# Designing a nanobody against a DinB-like protein

A tyrosine, able both to pack and to hydrogen-bond, sits on a helix of the target, a DinB-like domain-containing protein from Chloroflexota. Leucines and acidic residues share this mostly helical site.

Target sequence: MKSEIIQSYLDLMDSQRETVLSMLDGLSDEQLWQRPAPKEWSIGEILDHNYLLMASFLPAVRNLYGWFGWYGRLRRSRTYATKIEDVYRDPKFPQWVGFLWTPRFNTRKPVPLEILKAELRGLHSDIRQFYEDKEEDILGSLHLYDPVFGWINLIVTLRIGIYHDQLHFDDVIKQFNEIKRMETP

Starting nanobody: QVQLQESGGGLVQPGGSLRLSCSASGSLSSINRAGWYRQALGKQRELVANIRDSGNAAYIDSVKGRFTISRDNAKNMVYLQMNSLKPEDTAVYFCNAEKFIFFAPPGKYNYWGQGTQVTVSS

Here is the predicted structure of the unmutated complex.
Amino acid sequence: MKSEIIQSYLDLMDSQRETVLSMLDGLSDEQLWQRPAPKEWSIGEILDHNYLLMASFLPAVRNLYGWFGWYGRLRRSRTYATKIEDVYRDPKFPQWVGFLWTPRFNTRKPVPLEILKAELRGLHSDIRQFYEDKEEDILGSLHLYDPVFGWINLIVTLRIGIYHDQLHFDDVIKQFNEIKRMETP
Amino acid sequence: QVQLQESGGGLVQPGGSLRLSCSASGSLSSINRAGWYRQALGKQRELVANIRDSGNAAYIDSVKGRFTISRDNAKNMVYLQMNSLKPEDTAVYFCNAEKFIFFAPPGKYNYWGQGTQVTVSS
């Protein structure tokens, strides 16, 4: 049986990605990788950052479920969170987290836009393939530790990743609009 | 702790084919993304193709339809089948493997082979 909340999260993940990626058609490689300021990421770097964050979570989630799914079944009647507010818009969200996240991921050498698109789509397909056939209460009963958020279950983990994606997709949209403004005097 | 060894390079005529192989000394199933890069004389190393542990692949446009990347986790191998080779494909080809670990410093688990020469010349 498919979870409605999991399905809605997966659909949101894919739709927000496609909205942004469809806007970027026609950018040159130079525009894609040009930083708007020395301490700001280019569009390409932001897309790669979103990829790396989610790609680093997926093996942990898979391994936890594979090794401890039996434990989740023992606890499946317990209450669990399925939702979390947008932590990145919380005034109490620690601003130093951006500093910690930035040094965690290397900036890669420039690649064409089609590579970044294929990588994000492939990763999100893998995330969907993992989550879509799993039982909600088992996902809700298994937790991983995040240094920023503490112990979070596998459903909330997915939702936080989706918020993180949109936070940075908003930055991509801002940069894209600025590029187009400069092209249209 | 993954060591990569490329093989299968060589001299081939335009239109020909080569299959590059990359042998991994550690388990390839722990590798999140594997790929092939190339470096032509006097140029920077560029990505050619990469492939995830799931089998999802991405290619640069200049090789789409001609090159196929694949991985065999049971044999700890990554392959690049190169068809319809052109003189501009001449380069040293490097195998790359990346492991993404939550909490690990970025780039710490990024492994490279020594390269294998591919020369496309009549």

All structures and binding effects here are model predictions, and experiments might show otherwise. Numbering is sequential along each chain, with no antibody scheme.

In the starting model, the nanobody's CDR2 loop made polar contacts with the target's Glu119 and Asp126, while CDR3 laid Phe100 against the target's Tyr51. Each variant was made from, and compared with, the best design so far, called the current lead. Mutations are always in the nanobody.

## 1. Ser54→Gly

With Ser54→Gly in CDR2, the nanobody was predicted to bind more weakly. Serine had hydrogen-bonded to the target's Asp126, whereas glycine only grazed it and Arg62. Losing the hydroxyl probably removed a useful partner for the carboxylate.

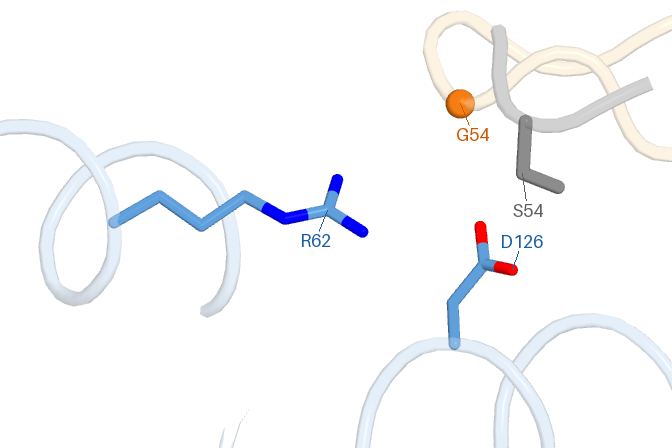
Ser54→Gly near the target's Arg62 and Asp126, with the old side chain gray, the new one orange and target residues blue. Only one of the repeated predictions is pictured each time, with dashes for its possible hydrogen bonds; the discussion ignores those that don't recur across predictions.

## 2. Arg52→Lys and Phe103→Tyr

Weaker binding was predicted for Arg52→Lys in CDR2 with Phe103→Tyr in CDR3. Arginine had hydrogen-bonded to the target's Tyr51, packed against Leu123 and formed a salt bridge with Asp126, while phenylalanine had rested on the target's Pro147. The variant could not be placed reliably, leaving the responsible mutation unclear.

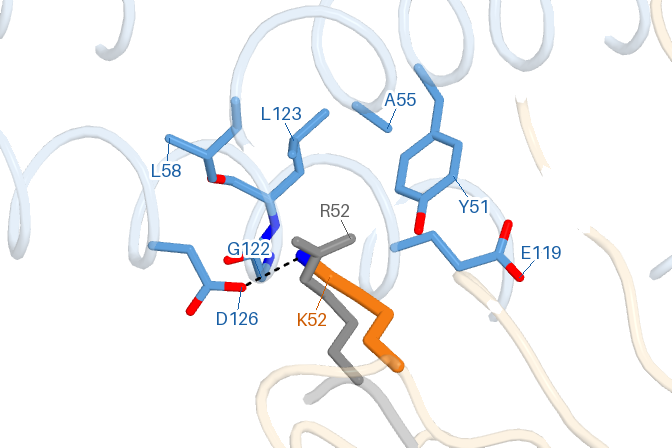
Arg52→Lys with the target's Tyr51, Leu123 and Asp126.

## 3. Tyr59→Trp

Tyr59→Trp in CDR2 left predicted binding about the same. Either ring only brushed the target's Ile115, so the extra bulk apparently found little to do. The starting design remained the current lead.

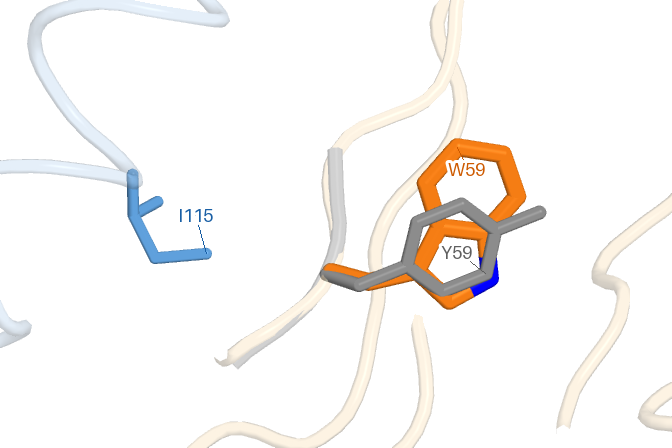
Tyr59→Trp beside the target's Ile115.

## 4. Arg33→Ser and Ala58→Ser

Combining Arg33→Ser in CDR1 with Ala58→Ser in CDR2 gave a variant predicted to bind far more weakly. Arginine had lain against the target's Tyr51 and paired with Glu119, though close to the target's similarly charged Arg108. Alanine had lightly touched the target's Ile115 and Ala118. No dependable model of the complex emerged, and either serine could have been responsible.

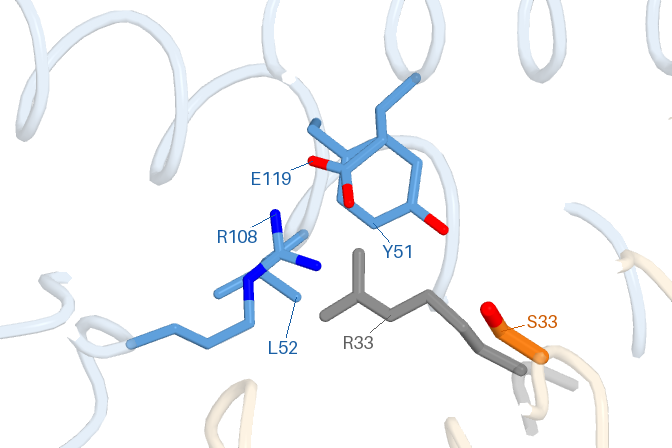
Arg33→Ser with the target's Tyr51, Arg108 and Glu119.

## 5. Arg52→Glu

The charge reversal Arg52→Glu made little difference to predicted binding, and was not kept. Glutamate gave up the salt bridge and put a negative charge near the target's Asp126, but it still hydrogen-bonded to the target's Tyr51 and also packed against it. Engaging that tyrosine may matter more here than carrying a positive charge.

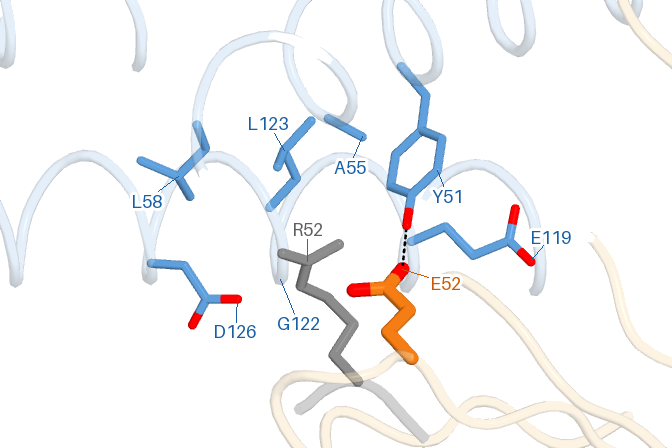
Arg52→Glu with the target's Tyr51, Leu123 and Asp126.

## 6. Ala34→Val and Lys108→Arg

The variant carrying Ala34→Val in CDR1 and Lys108→Arg in CDR3 was predicted to bind more tightly, and became the current lead. Position 34 had no persistent target contact before or after, and neither had the lysine. The new arginine formed a salt bridge with the target's Asp48 and packed against Leu52 and the target's own Arg108, despite their shared charge. Its broad, flat guanidinium group suits both pairing and stacking, although the gain cannot be assigned to either mutation alone.

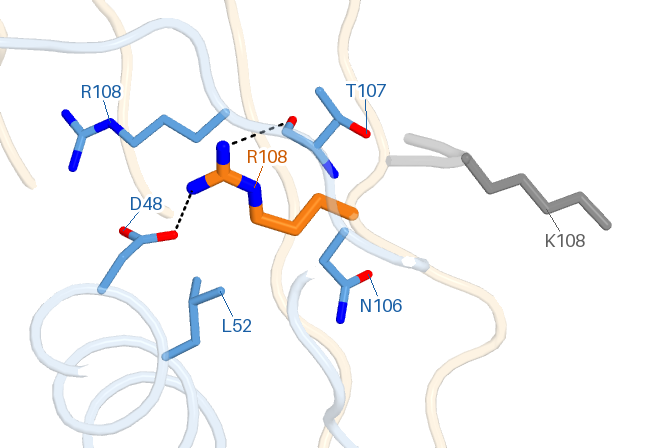
Lys108→Arg with the target's Asp48, Leu52 and Arg108, the old binder laid onto the new pose.

## 7. Ala58→Tyr

Ala58→Tyr was predicted to weaken binding greatly. Alanine had sat just against the target's Ile115, Ala118 and Glu119, and with tyrosine no convincing complex was found. The ring probably needed more room than this helix face allowed.

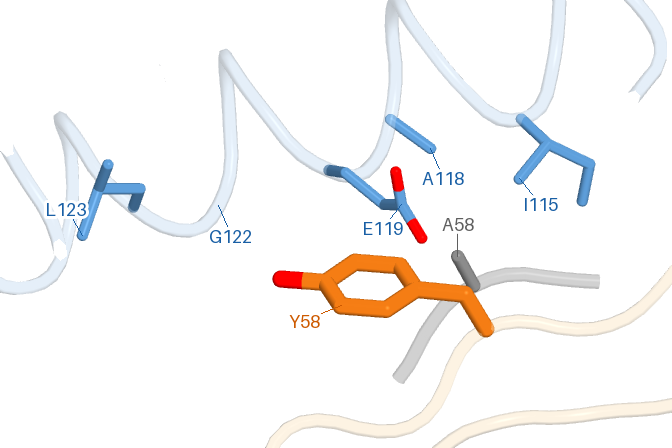
Ala58→Tyr facing the target's Ile115, Ala118 and Glu119.

## 8. Ile101→Ser and Phe102→Tyr

Predicted binding hardly changed with Ile101→Ser and Phe102→Tyr in CDR3, and neither was kept. Position 101 only skimmed the target's Ser56 in both designs. At 102, tyrosine retained packing on the target's Phe57, lost it on Ser56 and hydrogen-bonded to Asp146, apparently an even trade.

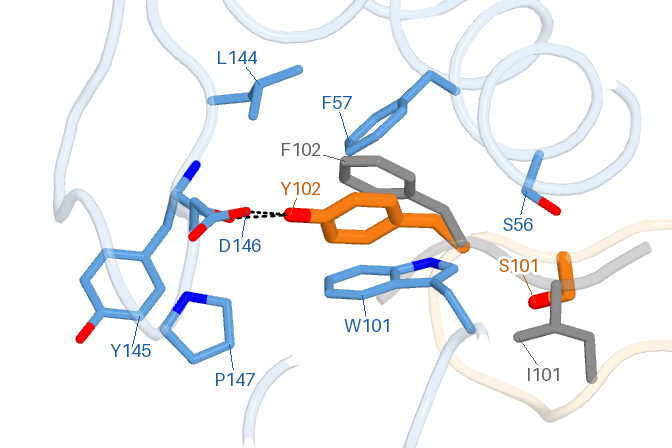
Ile101→Ser and Phe102→Tyr with the target's Ser56, Phe57 and Asp146.

## 9. Phe100→Tyr and Ile101→Thr

Phe100→Tyr with Ile101→Thr was predicted to bind much more weakly, and its placement was uncertain. Phenylalanine had nestled against the target's Tyr51, Leu52 and Ala55, whereas isoleucine had scarcely reached Ser56. An added hydroxyl may fit poorly in that largely nonpolar patch, though it was not tested alone.

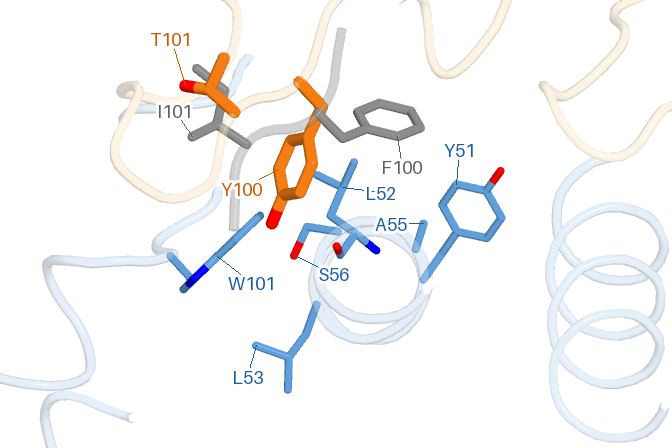
Phe100→Tyr and Ile101→Thr with the target's Tyr51, Leu52, Ala55 and Ser56, the variant laid onto the earlier design's pose.

## 10. Ser54→Asp and Arg108→His

Much weaker binding was also predicted for Ser54→Asp with Arg108→His. There was no trustworthy structure, but both mutations threatened existing contacts. Aspartate would face the target's negative Asp126, which serine had hydrogen-bonded, and the shorter, mostly neutral histidine would be a poor substitute in the salt bridge to the target's Asp48.

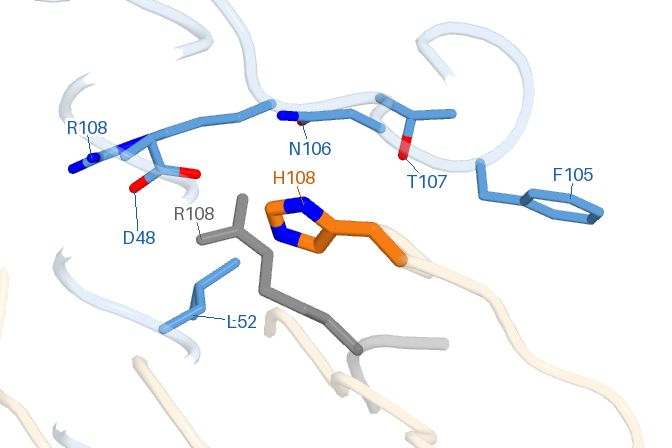
Arg108→His with the target's Asp48, Leu52 and Arg108.

## 11. Ile101→Ser and Pro105→Asp

Together, Ile101→Ser and Pro105→Asp in CDR3 were predicted to bind more weakly. Position 101 still grazed the target's Ser56, and 105 had no lasting contact in either design. Elsewhere, the nanobody's Asp61 lost contact with the target's Glu114. These contacts do not readily explain the decline.

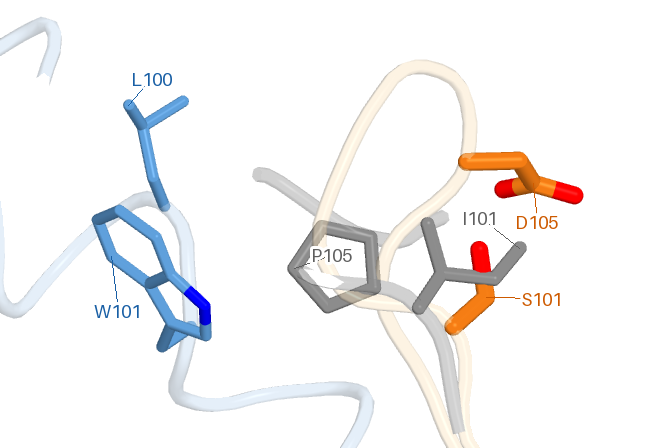
Ile101→Ser and Pro105→Asp with the target's Leu100 and Trp101.

## 12. Arg108→Pro

With Arg108→Pro alone, predicted binding became far weaker and no clear binding arrangement remained. Proline can neither pair with the target's Asp48 nor match arginine's reach across the target's Leu52 and Arg108. Its ring may also have distorted CDR3.

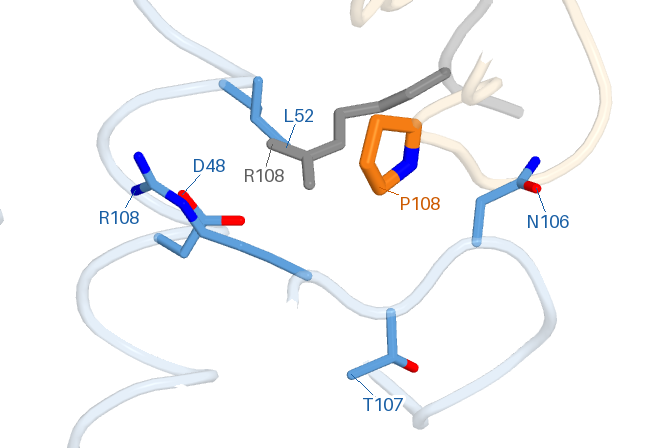
Arg108→Pro with the target's Asp48, Leu52 and Arg108.

## 13. Arg33→Leu and Pro105→Gly

Tighter binding was predicted for Arg33→Leu with Pro105→Gly, and both passed into the current lead. Leucine only brushed the target's Tyr51 and Glu119, giving up the salt bridge but removing a positive charge near the target's Arg108. Glycine came lightly against the target's Leu100 and Trp101, and the nanobody's Pro106 gained packing on the target's Leu53. Reduced repulsion, a more adaptable loop, or both could account for the gain.

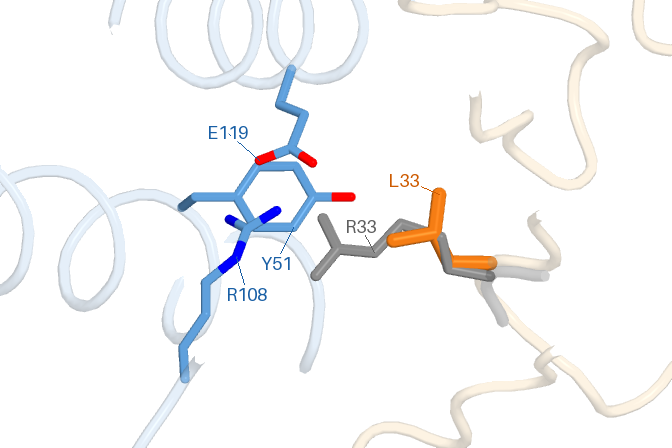
Arg33→Leu with the target's Tyr51, Arg108 and Glu119.

## 14. Asn50→His and Phe102→Thr

Asn50→His in CDR2 with Phe102→Thr was predicted to bind far more weakly, with no reliable complex. Asparagine had hydrogen-bonded to the target's Glu119, and phenylalanine had covered the target's Ser56, Phe57, Ala60 and Trp101. Threonine offers much less surface for packing, but the bulkier histidine may have contributed too.

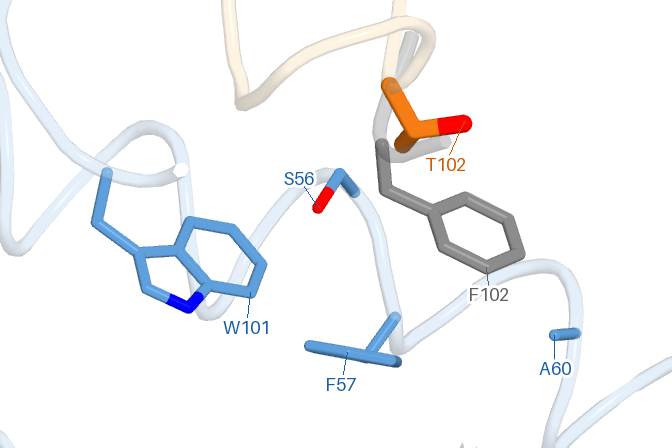
Phe102→Thr with the target's Ser56, Phe57, Ala60 and Trp101.

## 15. Gly107→Ser

Gly107→Ser in CDR3 was predicted to bind more tightly, making this variant the current lead. Both residues made only glancing contact with the target's Leu52, so the contacts leave the gain unexplained. Serine may have steadied the loop between the nanobody's Pro106 and Arg108.

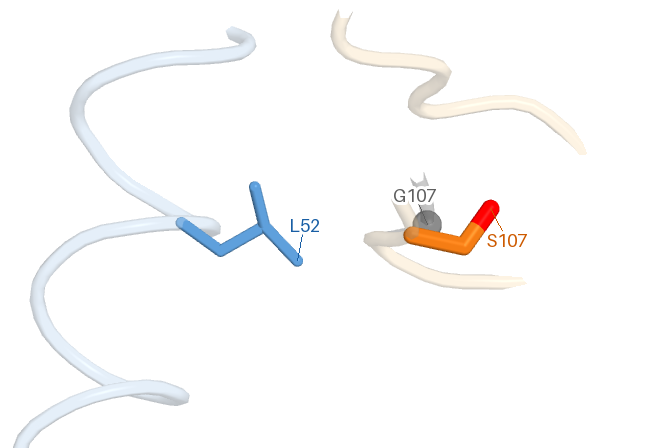
Gly107→Ser beside the target's Leu52.

## 16. Ser107→Phe and Arg108→Gly

For Ser107→Phe with Arg108→Gly, predicted binding was much weaker and the bound position uncertain. Glycine removed the side chain that had paired with the target's Asp48, while a large ring replaced a serine just touching the target's Leu52. The result agreed with the other replacements of the nanobody's Arg108, although crowding could also have played a part.

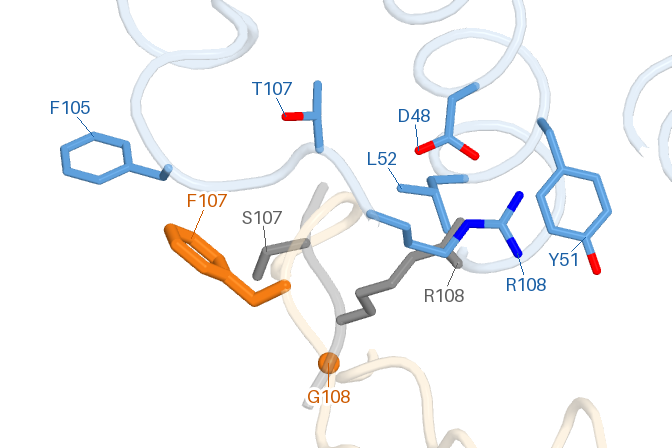
Ser107→Phe and Arg108→Gly with the target's Asp48, Leu52 and Arg108.

## 17. Ser54→His and Pro106→Tyr

Ser54→His with Pro106→Tyr in CDR3 was predicted to bind far more weakly. Histidine lost serine's hydrogen bond to the target's Asp126, and tyrosine kept proline's packing on the target's Leu52 and Leu53 but not His49. The nanobody's Arg52 also exchanged its hydrogen bond to the target's Tyr51 for one to the backbone of Gly122, which the nanobody's Asn56 let go. The larger side chains may have unsettled both loops.

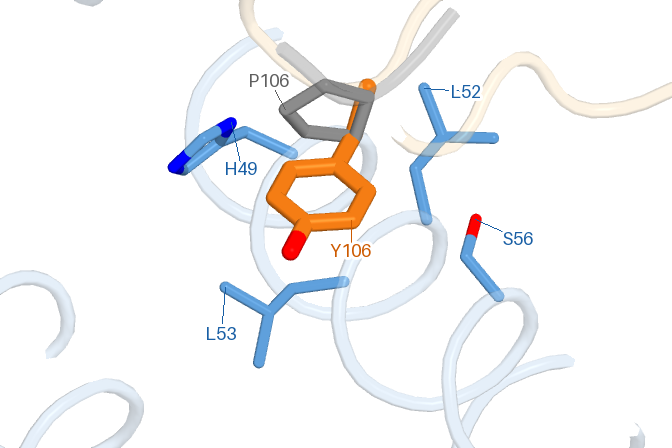
Pro106→Tyr with the target's His49, Leu52 and Leu53.

## The final design

Variant 15 was the best overall, carrying Arg33→Leu, Ala34→Val, Pro105→Gly, Gly107→Ser and Lys108→Arg. It was predicted to bind far more tightly than the starting nanobody, with a confidently modelled interface.

Final nanobody: QVQLQESGGGLVQPGGSLRLSCSASGSLSSINLVGWYRQALGKQRELVANIRDSGNAAYIDSVKGRFTISRDNAKNMVYLQMNSLKPEDTAVYFCNAEKFIFFAGPSRYNYWGQGTQVTVSS

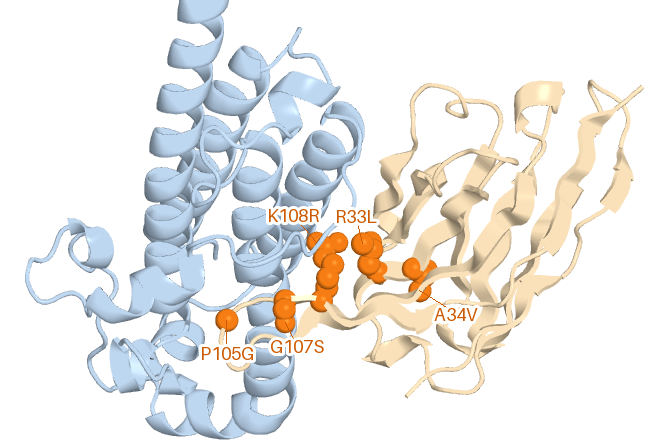
The final complex, with the target pale blue, the nanobody pale orange and side chains that differ from the start as orange spheres.

## What this target wants from a binder

The predictions favor a largely nonpolar CDR3 against the target's Tyr51, Leu52 and Leu53, with phenylalanine at binder position 100, an aromatic ring at 102 and proline at 106. Beside these they favor arginine at 108, reaching the target's Asp48, and the small residues serine at 107 and glycine at 105, the latter tested only alongside leucine at 33.

In CDR2, the models favor compact hydrogen-bond donors: Asn50 for the target's Glu119, and Ser54 and Asn56 for its Asp126. Position 52 appears to need a side chain that can hydrogen-bond to the target's Tyr51, with either charge tolerated. The framework's Leu47 and Ile60 add nonpolar packing on the target's Ile115.

The clearest changes to avoid, as predicted from single mutations, are a bulky ring at 58, loss of the hydroxyl at 54 and proline in place of the binder's Arg108. Tyrosine at 100 or 106, threonine at 102 and aspartate at 105 are also suspect, though each was tried only with another mutation.